Substitutions in an antibody Fv directed at a YdhG-like domain-containing protein

The target is a YdhG-like domain-containing protein from Pseudomonadota, with the sequence: MTSQRIHDLLSDIRLTSETHFQLVSQLRALIQTTVPGATDEVKYGGFLFSADGVPFCGVFAYSAHVSLEFGHGAAMPDPHHVLQGSGKLRRHIKLSSVDDIAHQHVALYIPLALEAARRA

The starting Fv, numbered sequentially along each chain, is: VH: QITLKESGPTLVKPTQTLTLTCTVSGFLLKEYEINWIRQPPGKALEWLGVILDDGFTLYNAAFMSRLTITKDNSKNQVVLTMNNMDPVDTATYYCARDIELGFRPGLDYWGQGTLVTVSS VL: DIQMTQSPSSLSASVGDRVTITCKASQDTYFEVAWYQQKPGKAPKLLIYDGSKRHTGVPDRFSGSGYGTDFTFTISSLQPEDIATYFCQQIRRDYSTFGQGTKLEIK

Here is the predicted structure of the unmutated complex.
């Protein structure tokens, strides 16, 4: 559970797609800026983010897109109607380019995801 | 009570297409991910693929050229179609549900399995 | 492709023994591990998920641990009903693979 696994996963993503690497890197930076003290770890083939031991979102690079996933997404407000999925608990936002971070209002959803996870 | 049950033919000739149906009850199909797994007699389990809550599919690369998974939420059914069957495809076929507990995947409920024999 | 290799392939042990099964991945693909018990003619049963968490109703004698590419499944005191084949599973969001299995028998 070291910075080495984070570095290695980022390197692996970059070898597959420079676009996904830039997208994942900017998502990681945005989450950490938006939630000061957020920690990340490598799990399930991606990055899982926690605040005070409470996981609240994850970032996963798939072959065609990057997915920002919310484990308690069903409990989140969705003011811009960008949450996808029909799972009992999980919702996600699919991103294909860095521009999608702003276009999908990701910065708004990160604190909502944290609040939903803390209430669970 | 949560159940999954595989149904379809038990004998298939080489080159034919196999169609298996997984019928679920005790949970809403639209909220969960359903996996297909097979086990050749006396051999290891082989993951075939998954259909996600939103209908997106992911396949084992070894099978993806001949494999299709679909579902009908209104009928509580997930369907596996596998083209160009060969005697090496003889196996017990299972459907299984993924755990919906945030980010913690696992196959918590399995069907009883159905043995499909491929022979002349 | 990532291979999950279990060791040993088969094992004989006495009731009361501590049994250890390992699962090794050919490379670290940043996954978690689940462990399953399969009795003859039955579907697999989930025992351990997320590396070390016991599924509901699973006895305390079953445990899992590991990190990176090396994972261990332990039965602390073997019982007669534990005769089965045990499988590990690599769990990622986008794909999965199973180990080849370990057949456990009573001496």
């Amino acid at each position: 559970m070291t910075s080495q696994r984070i570095h290695d996963l980022l390197s692996d993503i970059r070898l597959t797609s420079e676009t996904h690497f830039q997208l994942v890197s900017q998502l990681r930076a945005l989450i950490q800026t938006t939630v000061p003290g957020a920690t990340d770890e490598v799990k399930y083939g991606g990055f899982l983010f926690s605040a005070d031991g409470v996981p609240f979102c994850g970032v996963f690079a798939y072959s065609a897109h990057v997915s920002l996933e919310f484990g308690h997404g069903a409990a989140m407000p969705d003011p811009h109607h960008v949450l996808q999925g029909s799972g009992k608990l999980r919702r996600h936002i699919k991103l294909s380019s860095v521009d999608d971070i702003a276009h999908q209002h990701v910065a708004l959803y990160i604190p909502l995801a944290l609040e939903a996870a803390r209430r669970a | 009570q949560i159940t999954l049950k595989e149904s379809g033919p038990t004998l298939v000739k080489p080159t034919q297409t196999l169609t298996l149906t997984c019928t679920v009850s005790g949970f809403l199909l639209k909220e969960y991910e359903i996996n297909w797994i097979r086990q050749p007699p006396g051999k290891a389990l082989e993951w075939l693929g998954v259909i996600l809550d939103d209908g997106f599919t992911l396949y084992n690369a070894a099978f993806m050229s001949r494999l299709t998974i679909t579902k009908d939420n209104s009928k509580n059914q997930v369907v596996l179609t596998m083209n160009n069957m060969d005697p090496v495809d003889t196996a017990t076929y299972y459907c299984a549900r993924d755990i919906e507990l945030g980010f913690r995947p696992g196959l918590d409920y399995w069907g009883q399995g159905t043995l499909v024999t491929v022979s002349s | 492709d990532i291979q999950m290799t279990q060791s040993p392939s088969s094992l004989s042990a006495s009731v009361g023994d501590r049994v250890t099964i390992t699962c090794k991945a050919s490379q670290d693909t940043y996954f978690e591990v689940a462990w399953y018990q399969q009795k003859p003619g039955k579907a697999p049963k989930l025992l351990i998920y997320d590396g070390s968490k016991r599924h509901t109703g699973v006895p305390d004698r079953f445990s899992g641990s590991g990190y990176g590419t090396d994972f261990t499944f332990t039965i602390s005191s073997l019982q007669p009903e534990d005769i089965a084949t045990y499988f590990c599973q690599q769990i990622r969001r986008d794909y999965s693979t199973f180990g080849q299995g370990t057949k456990l028998e009573i001496k």

All structures and outcomes here are computed predictions, and none has been measured in a laboratory.

(1) VH Asp53Ser leaves predicted binding about the same, so the starting design remains the template, the best design so far. In CDR-H2, the aspartate side chain hydrogen-bonds to the backbone of target Ser86 and Gly87 and rests against both. Serine keeps the bond to Gly87 but gives up the packing, which suggests that this target loop accepts a smaller polar partner.

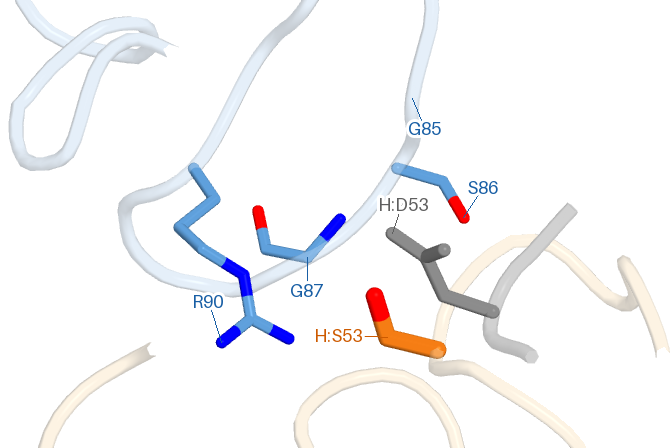
VH Asp53Ser beside target Ser86 and Gly87, with the old side chain in gray, the new one in orange and target residues in blue. Throughout, dashed lines are the polar contacts of just the one model drawn; the discussion ignores those that don't recur across predictions.

(2) With VH Gly102Tyr + VH Pro105Tyr, predicted binding is far stronger, and this candidate becomes the template. In CDR-H3, the glycine offers only a backbone hydrogen bond to target Arg90, whereas VH Tyr102 lies against target Gly71 and His72. VH Tyr105 retains the proline's contact with target Tyr44, adds a backbone hydrogen bond with it and reaches target Arg90. The aromatic rings plausibly cover more of the target, although their contributions cannot be separated here.

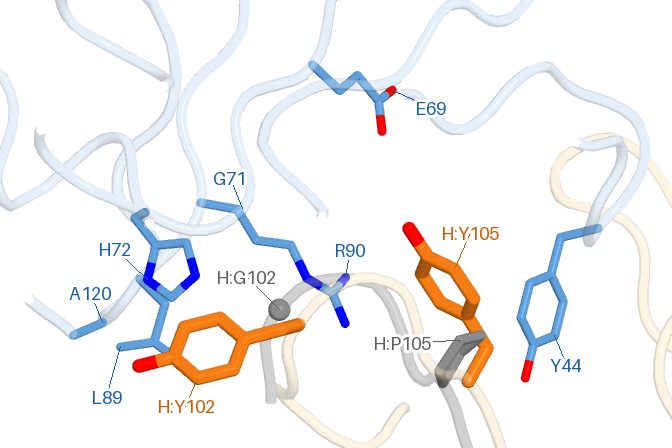
VH Gly102Tyr + VH Pro105Tyr with target Tyr44, Gly71, His72 and Arg90.

(3) VH Glu31Tyr + VL Ile91Tyr is computed to be highly unfavorable and is dropped. In the template, VH Glu31 touches target Lys88 and VL Ile91 touches target Tyr44. The candidate cannot be placed reliably on the target, so crowding by either new ring is only a conjecture.

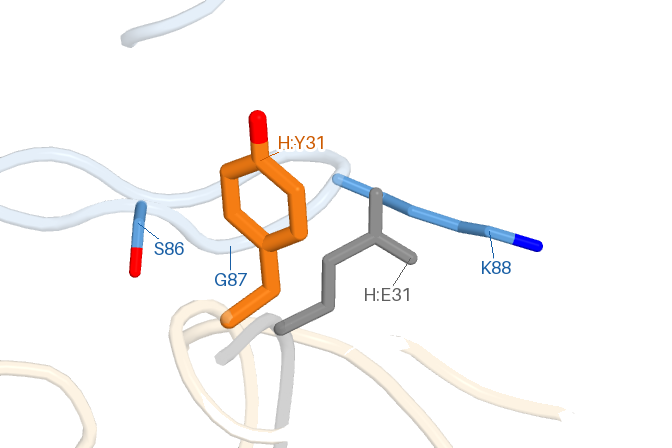
VH Glu31Tyr, superimposed on the template's pose, near target Ser86, Gly87 and Lys88.

(4) VL Glu32Trp makes predicted binding far weaker, and the template stands. This CDR-L1 glutamate sits against target Lys43 and Tyr44, while the tryptophan variant yields no trustworthy binding geometry. A bulky neutral indole may fit poorly where an acid lies beside a lysine.

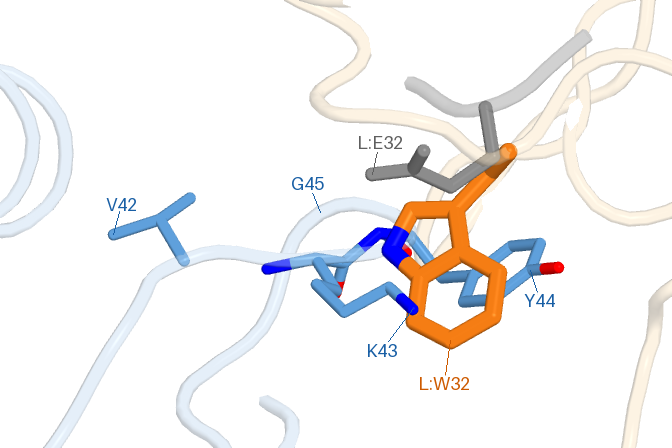
VL Glu32Trp, superimposed on the template's pose, near target Lys43 and Tyr44.

(5) For VL Arg93Leu + VL Asp94Trp, predicted binding is much weaker, and neither substitution is kept. The CDR-L3 arginine shares a main-chain hydrogen bond with target Tyr44, lies along Phe60 and Tyr62, and hydrogen-bonds to the latter. Leucine finds no consistent partner, although VL Trp94 meets target Tyr62 more fully than the aspartate does. Either removing the arginine or inserting its large neighbor could unsettle the loop.

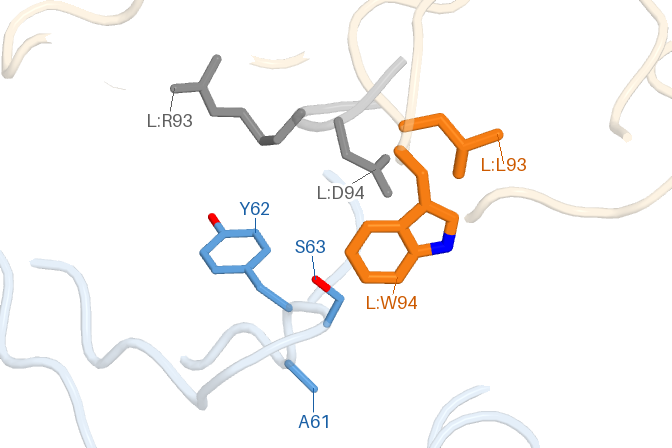
VL Arg93Leu + VL Asp94Trp near target Ala61, Tyr62 and Ser63, with the template superimposed on the candidate's pose.

(6) VH Glu100Met + VL Asp50Glu is computed to be roughly neutral and is not adopted. Methionine stays against target Arg90 but lacks the glutamate's salt bridge to it and hydrogen bonds to the target backbone. VL Glu50 preserves the aspartate's salt bridge with target Lys43 and hydrogen bond to Tyr44, while adding contact with that ring. The charge at VH 100 thus seems dispensable, unless the second substitution compensates.

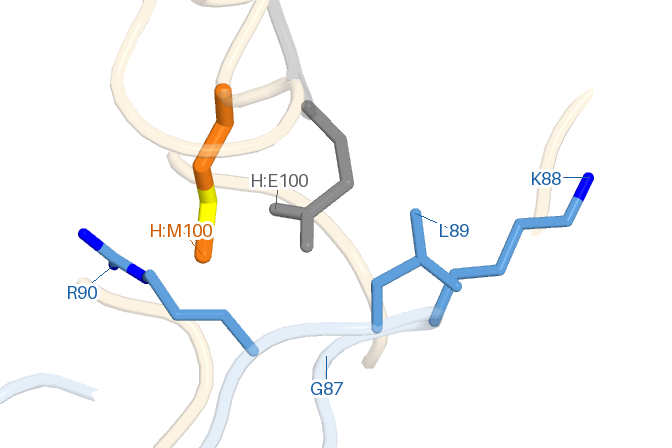
VH Glu100Met beside target Lys88, Leu89 and Arg90.

(7) VH Arg104Glu is computed to be highly favorable and enters the template. The arginine only grazes target Tyr44 and Arg90, whereas the glutamate forms a backbone hydrogen bond with Arg90. Nearby, VH Glu100 loses its salt bridge and gains contact with target Leu89. These changes look modest for so large an effect, and relief of repulsion between CDR-H3 and the target's basic Lys88 to Arg90 loop may contribute.

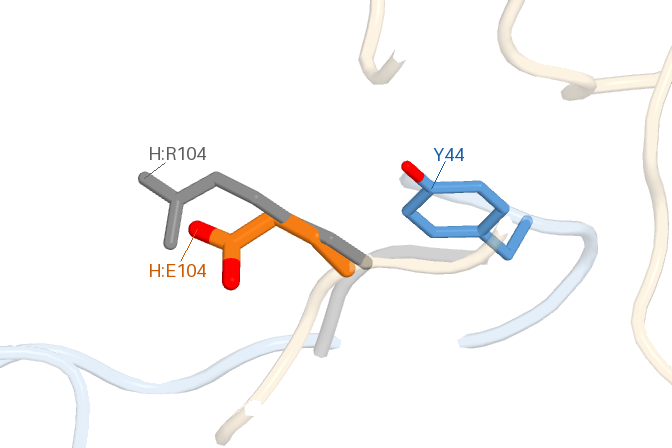
VH Arg104Glu with target Tyr44.

(8) VH Leu101Arg + VL Arg93Leu gives far weaker predicted binding and is set aside. VH Leu101 has a backbone hydrogen bond with target Arg90, but arginine here merely brushes that residue and Leu89, bringing positive charge toward a basic loop. VL Leu93 still meets target Phe60 and Tyr62 and adds Gly45, yet loses the main-chain bond to Tyr44. Either substitution could be responsible.

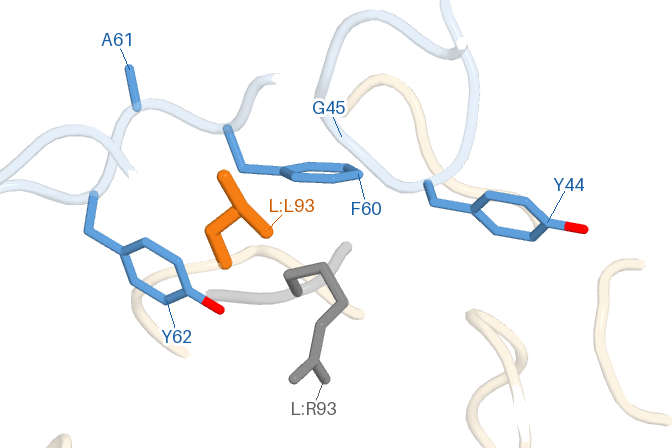
VL Arg93Leu among target Tyr44, Gly45, Phe60 and Tyr62.

(9) With VH Tyr105Glu, predicted binding is weaker, so the tyrosine stays. Its ring spans target Tyr44 and Arg90, while glutamate makes only a salt bridge with Arg90, and VH Glu33 loses its own bridge to that residue. Aromatic coverage therefore appears more useful at this position than another negative charge.

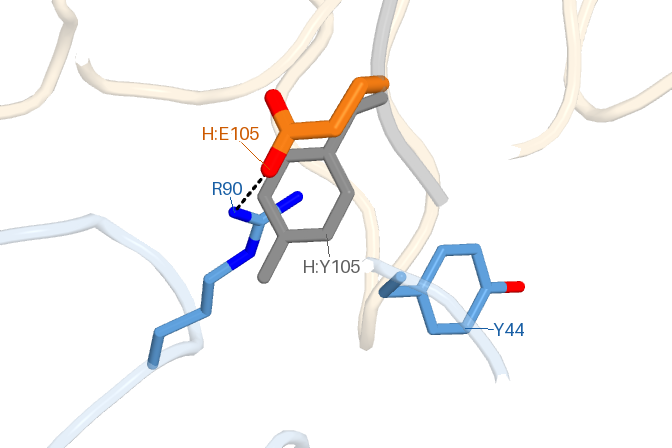
VH Tyr105Glu with target Tyr44 and Arg90.

(10) VH Leu101Ile + VL Arg93Leu is computed to be strongly unfavorable, leaving the template unchanged. VH Ile101 keeps the backbone bond with target Arg90, and VL Leu93 keeps the contacts with target Tyr44, Phe60 and Tyr62, so these contacts do not explain the result. All three candidates containing VL Arg93Leu fare much worse, which casts suspicion on it, although none tests it alone.

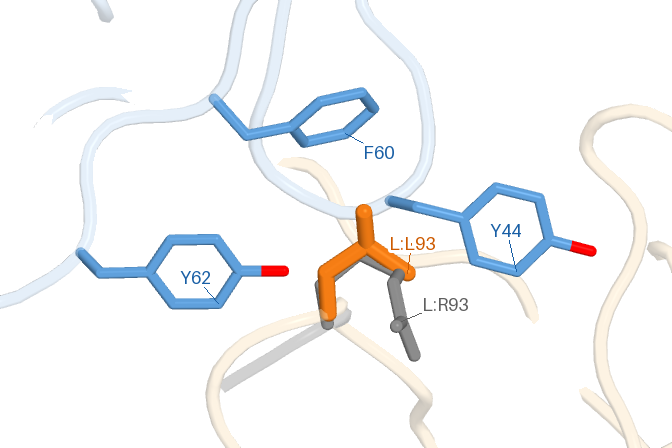
VL Arg93Leu beside target Tyr44, Phe60 and Tyr62.

(11) VH Leu52Arg + VL Thr29Lys makes predicted binding stronger, and both substitutions are carried forward. Neither original residue engages the target consistently. VH Arg52 now lies against target Tyr62 and hydrogen-bonds to it, while VL Lys29 forms a salt bridge with Asp12 on a target helix. The longer side chains apparently reach unused partners, and either or both may supply the gain.

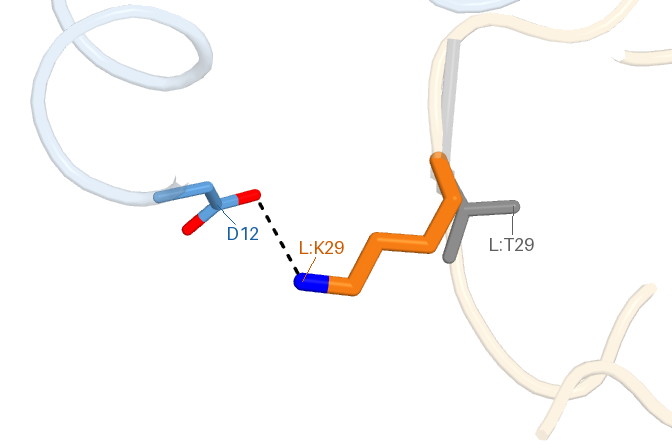
VL Thr29Lys with target Asp12.

(12) After VH Arg52Glu + VL Arg93Lys, predicted binding is essentially unchanged, and the template is retained. VH Glu52 scarcely reaches target Tyr62, hinting that the arginine's contacts there are not essential. VL Lys93 preserves the main-chain bond to target Tyr44 and the contact with Phe60, and also meets Tyr62 and Glu69. Set against the leucine variants, this suggests a preference for a long basic side chain at VL 93.

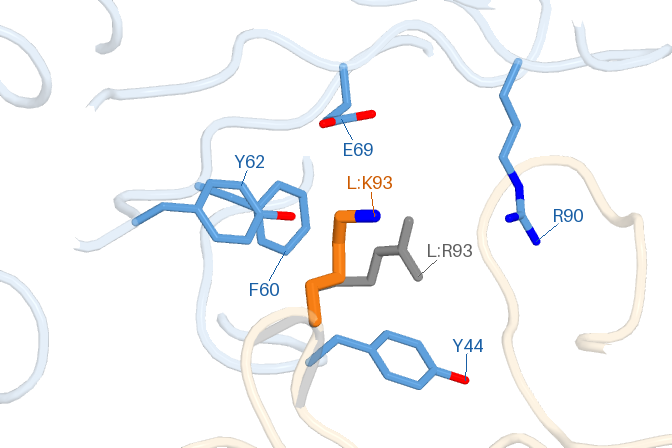
VL Arg93Lys among target Tyr44, Phe60, Tyr62, Glu69 and Arg90.

(13) VH Phe56Tyr is computed to make little difference and is not kept. In CDR-H2, phenylalanine touches target Tyr62 and His65, whereas tyrosine touches only His65. The added hydroxyl finds no hydrogen-bond partner on the target, and either ring seems adequate.

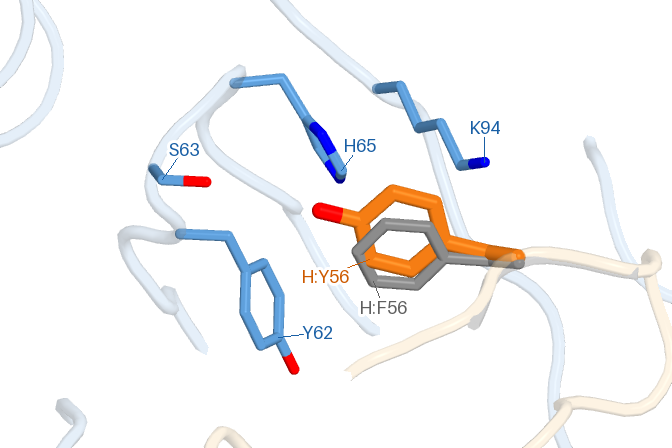
VH Phe56Tyr near target Tyr62 and His65.

(14) VH Glu100Gln + VH Tyr102Gly leaves predicted binding about level, and the template stays. Glutamine remains against target Lys88 and Leu89 and replaces the salt bridge to Arg90 with a hydrogen bond. Glycine gives up the ring's contacts with target Gly71, His72 and Leu89 but recovers a backbone bond with Arg90. This tolerance suggests, without isolating the effect, that VH Tyr105 is the more important tyrosine of candidate 2.

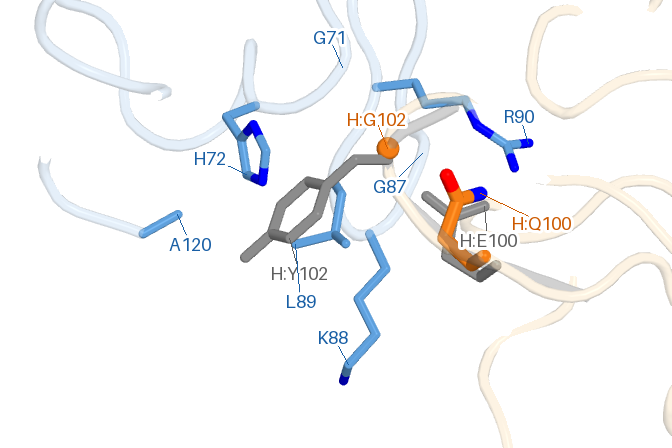
VH Glu100Gln + VH Tyr102Gly with target Gly71, His72, Lys88, Leu89 and Arg90.

The best design overall is candidate 11, whose predicted binding is far stronger than that of the start and whose interface is modelled with confidence. It carries VH Leu52Arg + VH Gly102Tyr + VH Arg104Glu + VH Pro105Tyr + VL Thr29Lys.

Its sequence is: VH: QITLKESGPTLVKPTQTLTLTCTVSGFLLKEYEINWIRQPPGKALEWLGVIRDDGFTLYNAAFMSRLTITKDNSKNQVVLTMNNMDPVDTATYYCARDIELYFEYGLDYWGQGTLVTVSS VL: DIQMTQSPSSLSASVGDRVTITCKASQDKYFEVAWYQQKPGKAPKLLIYDGSKRHTGVPDRFSGSGYGTDFTFTISSLQPEDIATYFCQQIRRDYSTFGQGTKLEIK

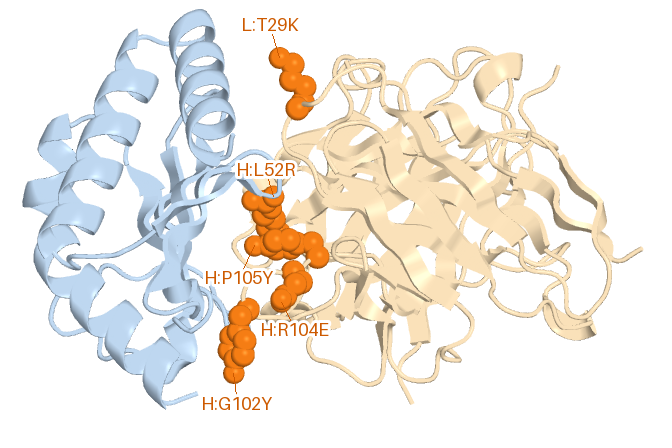
The whole final complex, with the target in pale blue, the binder in pale orange and side chains that differ from the start as orange spheres.

The predictions favor a binder organized around target Tyr44 and Arg90. In CDR-H3, they prefer tyrosine at VH 105, spanning both residues, and glutamate over arginine at VH 104. VH Phe103, never varied, covers a strand surface that includes target Leu48, Phe56 and Cys57. VH 53, 56, 100 and 102 appear tolerant of the alternatives tried.

On the light chain, the favored pattern is glutamate at VL 32, an acid at VL 50 facing target Lys43, and arginine or lysine at VL 93 over target Phe60. The unvaried VL Tyr30 lies against the target helix bearing Asp12, which VL Lys29 reaches in a substitution favored jointly with VH Arg52. The predictions argue against tryptophan at VL 32, glutamate at VH 105, paired tyrosines at VH 31 and VL 91, and combinations containing leucine at VL 93. Extra positive charge in CDR-H3 near target Arg90 is probably also best avoided.